How does a small helical protein grip a surface where oily side chains lie among polar backbone groups? It has to cover the first without leaving the second cut off from water and short of a partner. That is the problem posed by this site on a PHP domain-containing protein from Bacteroidota, whose sequence here may be a single domain. Nothing was measured experimentally: structures and binding effects alike are computed predictions.

The target sequence is: MYLNTHTYYSLRYGTIPPEALLQQALSCGVTAMALTDINSTSAQLDIVRFAKKYGIKPVLGVDFRNGAQQQFVMLAQNNNALQQLNKYLSKMLHSNKFIVPERAKYIPETFVIYPFQPSI

The starting design, an 89-residue minibinder, is: SRRVRRAARNARRMLARFPGVGADDLAIFLAVIAIELGDSELYKAFKGVIEESITIDDAERALEELVRRGPPRLRPVFEEALEIVRSVR

Predicted structure:
């Protein structure tokens, strides 16, 4: 399960490196895994190489945050969607102020995951 | 399907190693299953659950509806997803 949101997020858990997280996933029998980084795409190539090494299908995306506040996670269904997702992040990073909106831009063939609100 | 059931069991094992999984991690799990299987009906169903649910209770109700009234061939997938949501509530 932590299929997941947290490769490098696991950096926030006490720093499990991406390869160590993938080895842990493999030992649990996981065959596909969400691999995202916070406001970044720089680790995507290394993540893909490690995922392929361990026979795990990488589902790539970005964890969009304003500081510590997660706005949403976006996962790409395929490489074309990933390219559009990466352009979206890049435009935000190169703007005068990096601010992630509450609602994601529509990009075909993506999942947008917002934090659930508490149940009443 | 046998692949989804195995994936769900493996996800639970990994969950046990990383306590503190929130409801948002479950939404990501559903998305990954839909992407890995590449099934267009499953993609549409899980996208609806993930993007339209405000609370985890909403997601549970949506999955219950999919078990009852969704494509019969995907019912085992919906049942496993529902079981996972219920196990972490």
């Amino acid at each position: 399960m932590y299929l997941n949101t947290h490769t490098y997020y696991s950096l926030r858990y006490g720093t499990i490196p991406p390869e160590a997280l993938l080895q842990q996933a493999l030992s649990c029998g996981v065959t596909a895994m969400a691999l995202t980084d916070i406001n970044s795409t720089s680790a995507q190539l290394d993540i893909v190489r490690f995922a392929k090494k361990y026979g795990i299908k990488p589902v790539l995306g970005v964890d969009f945050r304003n500081g510590a506040q997660q706005q949403f996670v976006m996962l790409a269904q395929n490489n074309n969607a990933l390219q559009q997702l990466n352009k979206y992040l890049s435009k935000m990073l190169h703007s005068n102020k990096f601010i992630v909106p509450e609602r994601a831009k529509y990009i075909p063939e993506t999942f947008v995951i917002y934090p659930f609100q508490p149940s009443i | 399907s046998r692949r989804v059931r195995r994936a769900a069991r493996n996800a639970r094992r990994m969950l046990a190693r990383f306590p503190g999984v929130g409801a948002d991690d479950l939404a990501i799990f559903l998305a990954v299953i839909a992407i890995e299987l590449g099934d267009s009906e499953l993609y549409k169903a899980f996208k609806g659950v993930i993007e339209e649910s405000i609370t985890i209770d909403d997601a549970e109700r949506a999955l219950e509806e999919l078990v009852r009234r969704g494509p019969p061939r995907l019912r085992p997938v919906f049942e496993e997803a529902l079981e996972i949501v219920r196990s972490v509530r």

At the outset, the binder's first helix lies against target residues M1, Y2 and C28. Its second helix sets hydrophobic side chains on strand residues including V59, F111 and I113, and its third runs beside the target's T110 to V112. Every substitution is in the binder, and each mutant is built on and compared with the working design, the best one so far.

Is the mutant with I to P at position 50 likely to gain or lose affinity? It is likely to lose a great deal, and is dropped. I50, in the third helix, rests against the target's F111 and I113, whereas the mutant has no reliable bound pose. Proline offers less hydrophobic reach and lacks the backbone NH a helix needs, so it may damage both the contact and the helix.

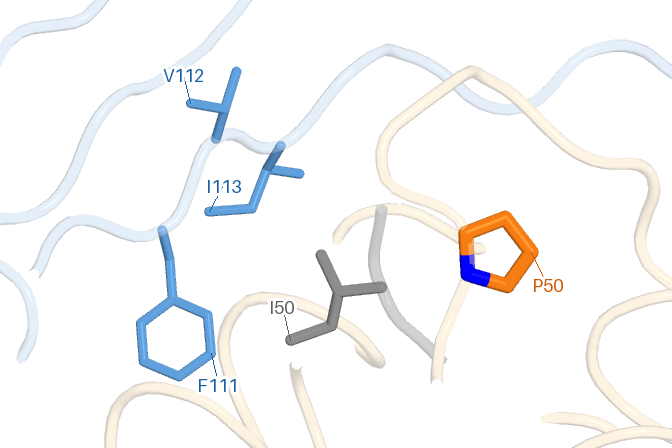
I to P at position 50, overlaid on the earlier pose beside target F111, V112 and I113, with the old side chain gray, the new one orange and target residues blue. Here and below, any dashes link polar atoms that lie close in one sampled model; the discussion ignores those that don't recur across predictions.

What does K to F at position 47 do to predicted affinity? It lowers it sharply. K47, also in the third helix, hydrogen-bonds to the backbone of target T110 and leans on F111. With phenylalanine, the complex cannot be placed with confidence. The ring cannot make that hydrogen bond and may be too rigid for the space.

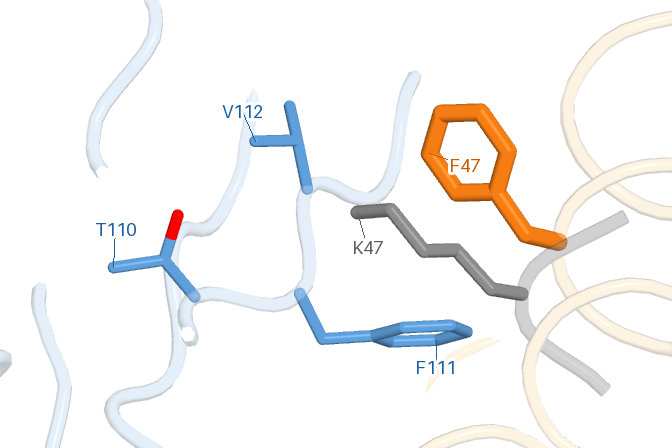
K to F at position 47, with target T110, F111 and V112.

With N to Q at position 10, M to W at position 14 and A to V at position 59, does the binder become less sticky? No, it is predicted to be about equally sticky, so the working design stands. In the first helix, Q10 gives up a hydrogen bond to the backbone of target G29 and only grazes C28. W14 leaves the target's M1, Y2 and V30 for L21 and Q24, keeping A25 and C28, while binder R13 and R17 lose their hydrogen bonds. In the fourth helix, V59 meets target F116 as alanine does. These regions may be tolerant, or gains and losses may cancel.

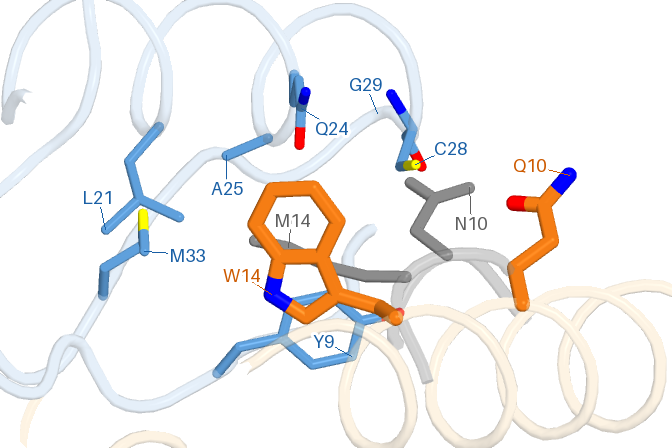
M to W at position 14 and N to Q at position 10, with target L21, Q24, A25, C28 and G29.

Is K to M at position 47 likely to strengthen or weaken binding? It is likely to weaken it, and is not kept. Methionine preserves the contact with target F111 but not the hydrogen bond to T110, and nearby binder E51 lets go of V112. Since both nonpolar replacements fare worse, lysine's charged tip probably matters as well as its carbon chain.

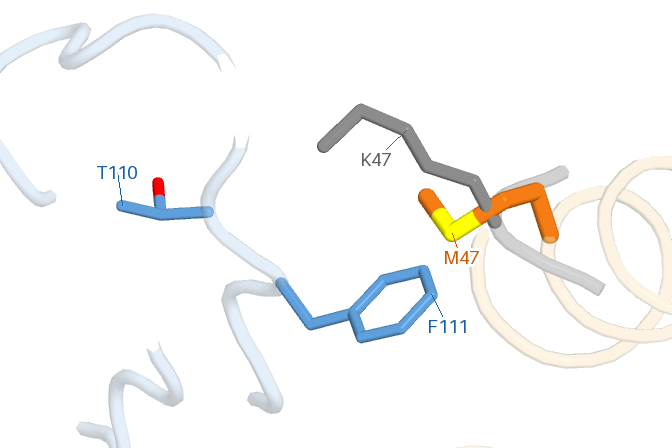
K to M at position 47, with target T110 and F111.

How does E to K at position 36 affect predicted affinity? It lowers it. E36, in the second helix, hydrogen-bonds to target T31 and touches A32, but the mutant yields no dependable pose. Reversing the charge probably spoils that bond and may bring repulsion from the target's nearby K57.

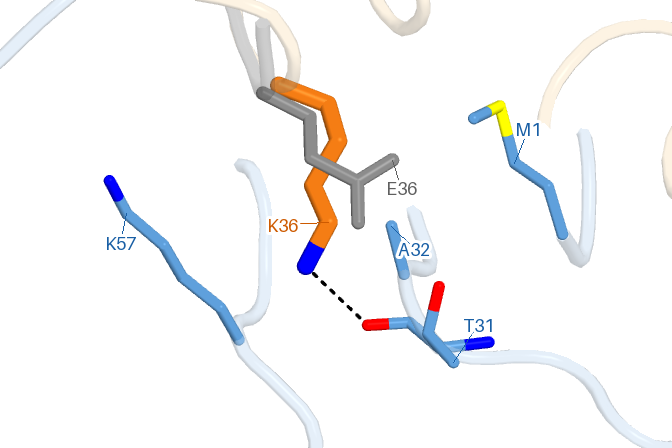
E to K at position 36, with target M1, T31, A32 and K57.

Does A to M at position 34 make the binder less sticky? Yes, far less in the prediction. A34, in the second helix, sits against target F111, and with methionine the binder's placement becomes uncertain. A methyl group may be all that fits, so extra hydrophobic bulk would push the surfaces apart.

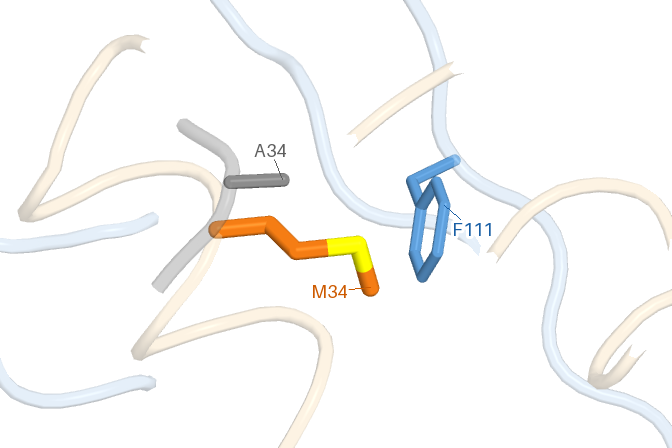
A to M at position 34, with target F111.

Should the mutant with E to W at position 51 gain or lose affinity? It is expected to lose heavily. E51, in the third helix, lies against target V112 and hydrogen-bonds to its backbone. No convincing complex emerges with tryptophan, whose bulky ring cannot accept a hydrogen bond as a carboxylate does and may crowd the strand.

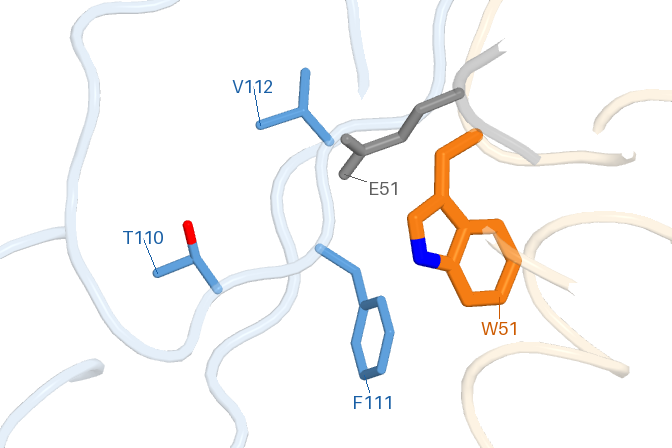
E to W at position 51, with target T110, F111 and V112.

What do L to M at position 15, I to M at position 28 and E to L at position 51 do to predicted affinity? They lower it greatly, leaving no trustworthy pose. In the working design, L15 of the first helix only brushes target M1, while I28 of the second nestles against V73, L75 and I113. Leucine at 51 cannot keep the side-chain bond to V112, which fits the tryptophan result, but the blame cannot be assigned to any one substitution.

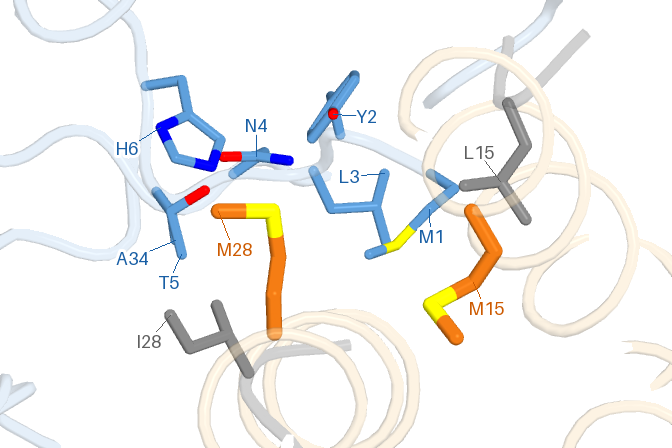
I to M at position 28 and L to M at position 15, overlaid on the earlier pose near target M1 to H6 and A34.

With I to H at position 35, is the binder less sticky? Yes, it is modelled as much less sticky. I35, in the second helix, fits against target V59, Q77 and F111, and its backbone hydrogen-bonds to K57. The histidine mutant has no well-defined pose, plausibly because a flat, polar ring fills this largely oily space poorly. The starting design remains the working design.

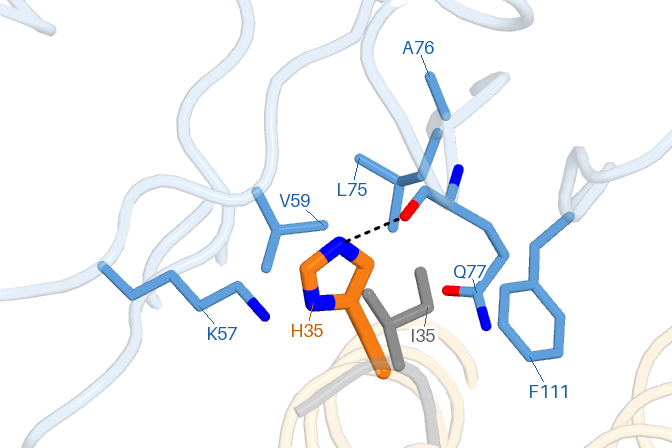
I to H at position 35, with target K57, V59, Q77 and F111.

Is F to Y at position 29 likely to gain or lose affinity? Likely neither; affinity probably holds, and the substitution is not kept. F29, in the second helix, covers target M1 and L3. Tyrosine stays on M1 and adds a hydrogen bond to its backbone, but leaves L3, and binder R17 loses its bond to S27. The exchange appears to come out even.

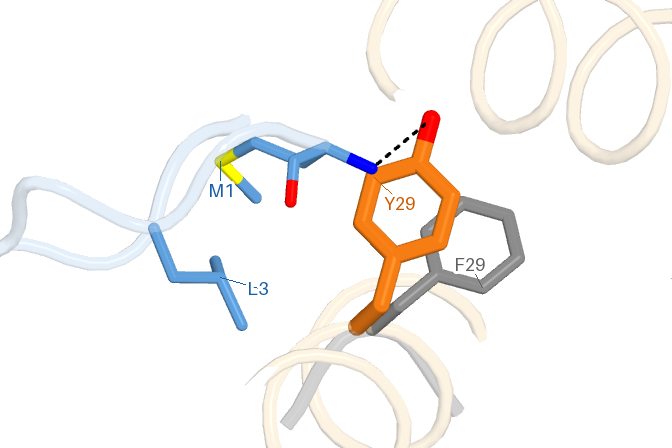
F to Y at position 29, with target M1 and L3.

What does A to K at position 27 do to predicted affinity? It raises it, and this mutant becomes the working design. A27, in the second helix, touches target I113 and F116. Lysine keeps both contacts and reaches on to hydrogen-bond with the backbone of Y114, apparently pairing its carbon chain with the oily surface and its amine with the polar edge. The pose shifts too, and the gain comes despite the loss of hydrogen bonds from binder N10, R13 and R17, suggesting that those matter less.

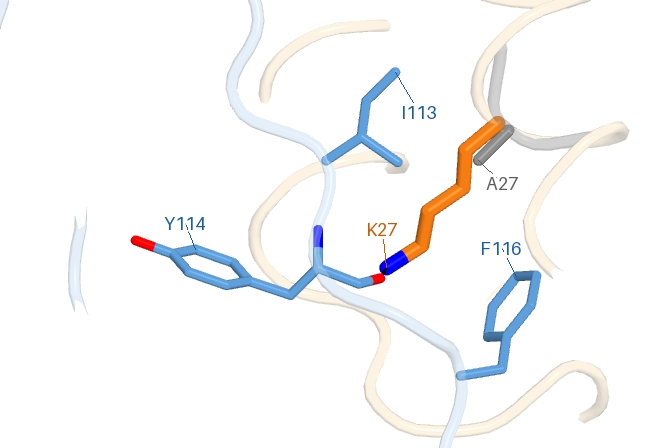
A to K at position 27, with target I113, Y114 and F116.

Does F to R at position 18 leave the binder less sticky? No, it is predicted to be about as sticky, and the working design is unchanged. In the current pose, this loop phenylalanine lies against target Y9, L11, I16 and L21. Arginine merely skims L3 as the binder shifts again. The contacts do not explain why giving up so much hydrophobic packing costs so little.

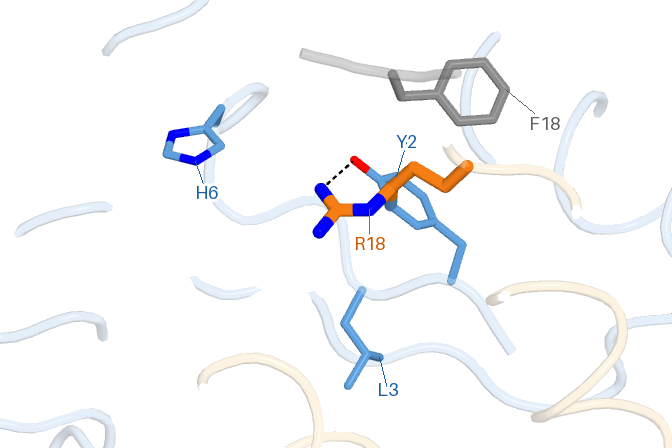
F to R at position 18, with the old binder overlaid on the new pose, near target Y2, L3 and H6.

Is the mutant with F to R at position 18, Y to K at position 43 and I to R at position 54 likely to gain or lose affinity? It is likely to gain, and all three substitutions are carried forward. R18 makes only glancing contact with target N4 and T5. In the third helix, K43 keeps tyrosine's contact with F111 but drops Q77 and the hydrogen bond to T110. In the following loop, R54 preserves the backbone-to-backbone bond with Q117. The pose moves, binder N10 regains its bond to G29, and binder A23 meets F116. Since R18 alone is neutral, the gain probably needs at least one of the other two, but the contacts do not say which.

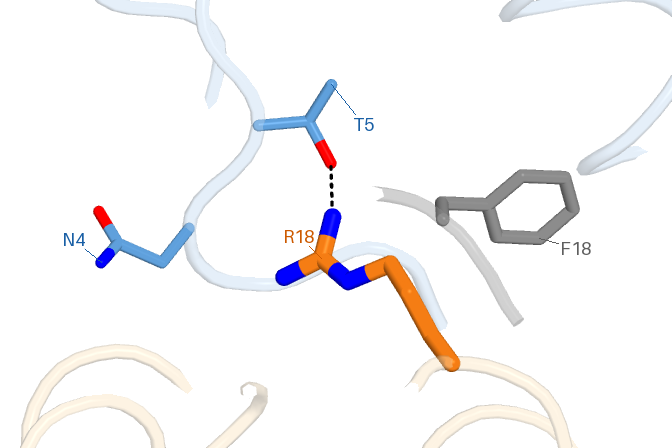
F to R at position 18, with the old binder overlaid on the new pose, near target N4 and T5.

How does D to S at position 25 change predicted affinity? It raises it, giving a new working design. D25, in the loop before the second helix, hardly reaches target L3 and N4, and serine makes no lasting contact. The binder resettles, bringing its I56 onto target F116, while its D24 loses a bond to F116 and its T55 leaves S119. The benefit seems indirect, perhaps from removing an unpaired charge or letting the loop adjust.

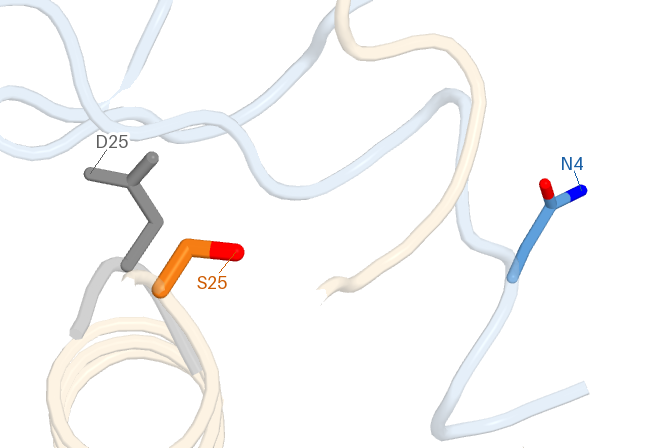
D to S at position 25, with target N4.

With T to R at position 55, does the binder become less sticky? No, the prediction is about the same, and threonine stays. This loop residue sits at the fringe of target F116, Q117 and P118. Arginine adds a hydrogen bond to the backbone of P118 in a shifted pose, but such a bond at the rim may be worth little more than one to water.

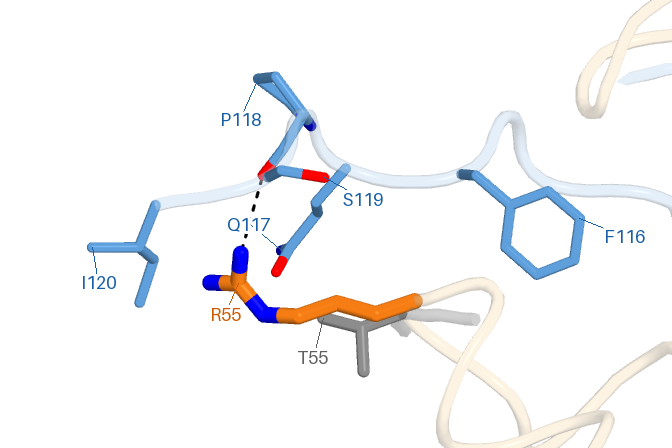
T to R at position 55, with target F116 to I120.

Are L to Y at position 15, E to D at position 36 and E to K at position 51 likely to strengthen or weaken binding? Together they are likely to weaken it, and are dropped. L15 by now contacts target Y9, L11 and Q24, which tyrosine trades for R12. D36 loses the hydrogen bond to T31 but gains one to Y8 and a salt bridge with K57. K51 no longer holds V112, and as the pose shifts, binder A34 leaves F111. The losses on that strand may outweigh the salt bridge, though the substitutions cannot be judged separately.

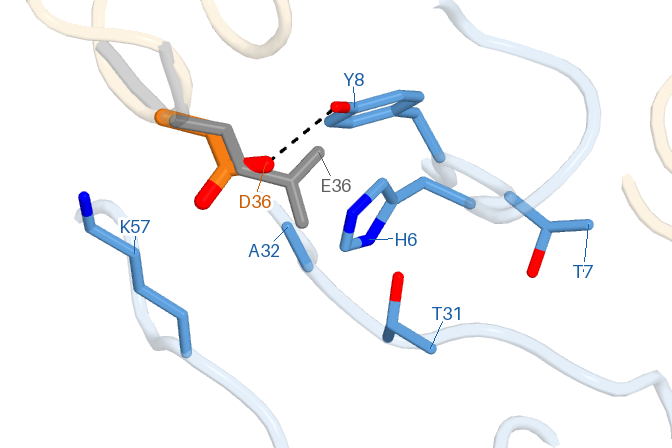
E to D at position 36, with target Y8, T31, A32 and K57.

What does L to M at position 15 do to predicted affinity on its own? Nothing meaningful, so leucine remains. Methionine gives up target Y9, L11 and Q24 and finds no steady replacement. This suggests that position 15 contributes little, and hints that the earlier mutant containing M15 suffered from its other substitutions, although its pose and background differ.

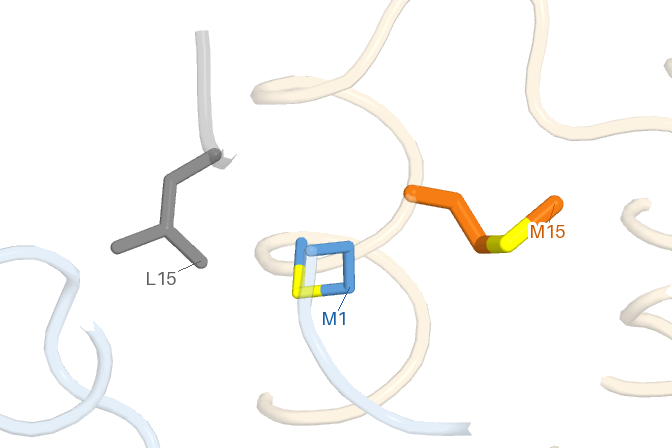
L to M at position 15, with the old binder overlaid on the new pose, near target M1.

Does K to V at position 43 make the binder less sticky? Yes, it is predicted to, and lysine stays. Both residues touch target F111, but with valine the pose shifts, binder K47 gains a hydrogen bond to Q77, and binder E51 loses its packing against V112. Short, branched valine suits a helix less well than lysine or tyrosine, and may alter how this one lies along the strand.

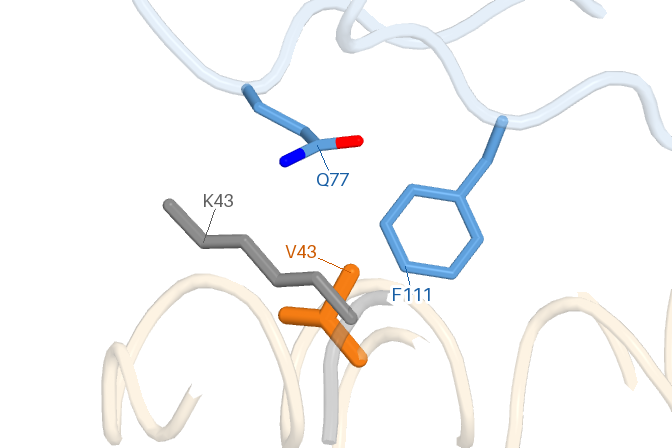
K to V at position 43, with target Q77 and F111.

The best design overall carries F to R at position 18, D to S at position 25, A to K at position 27, Y to K at position 43 and I to R at position 54. Its predicted binding is far better than the starting design's, and its interface is modelled with confidence.

Its sequence is: SRRVRRAARNARRMLARRPGVGADSLKIFLAVIAIELGDSELKKAFKGVIEESRTIDDAERALEELVRRGPPRLRPVFEEALEIVRSVR

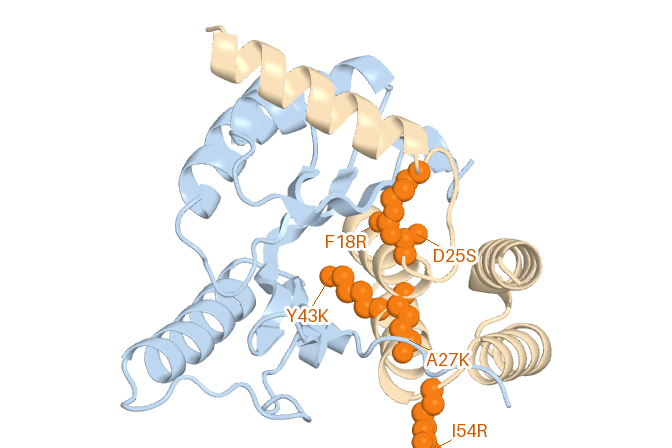
The final complex, with the target pale blue, the binder pale orange and the side chains that differ from the start as orange spheres.

So what does this target want from a binder? The predictions favor close hydrophobic cover of the target's F111, I113 and V59, with a small alanine at binder position 34 and branched, nonpolar isoleucines at 35 and 50. Binder I28, A31 and V32 complete that surface, though none is tested alone. Around it, the predictions favor long side chains whose charged tips find polar partners: binder K27, K47 and E51 on the backbones of target Y114, T110 and V112, and binder E36 on target T31. They also prefer serine to aspartate at binder position 25 and lysine to valine at 43, while positions 15, 18, 29 and 55 tolerate the single substitutions tried.

The changes they disfavor are proline at 50, bulk at 34, a polar ring at 35, a positive charge at 36, and hydrophobic replacements at 47 or 51. An extra hydrogen bond is not enough in itself to raise predicted affinity, and appears most useful where it extends the grip on the target's stretch from T110 to F116.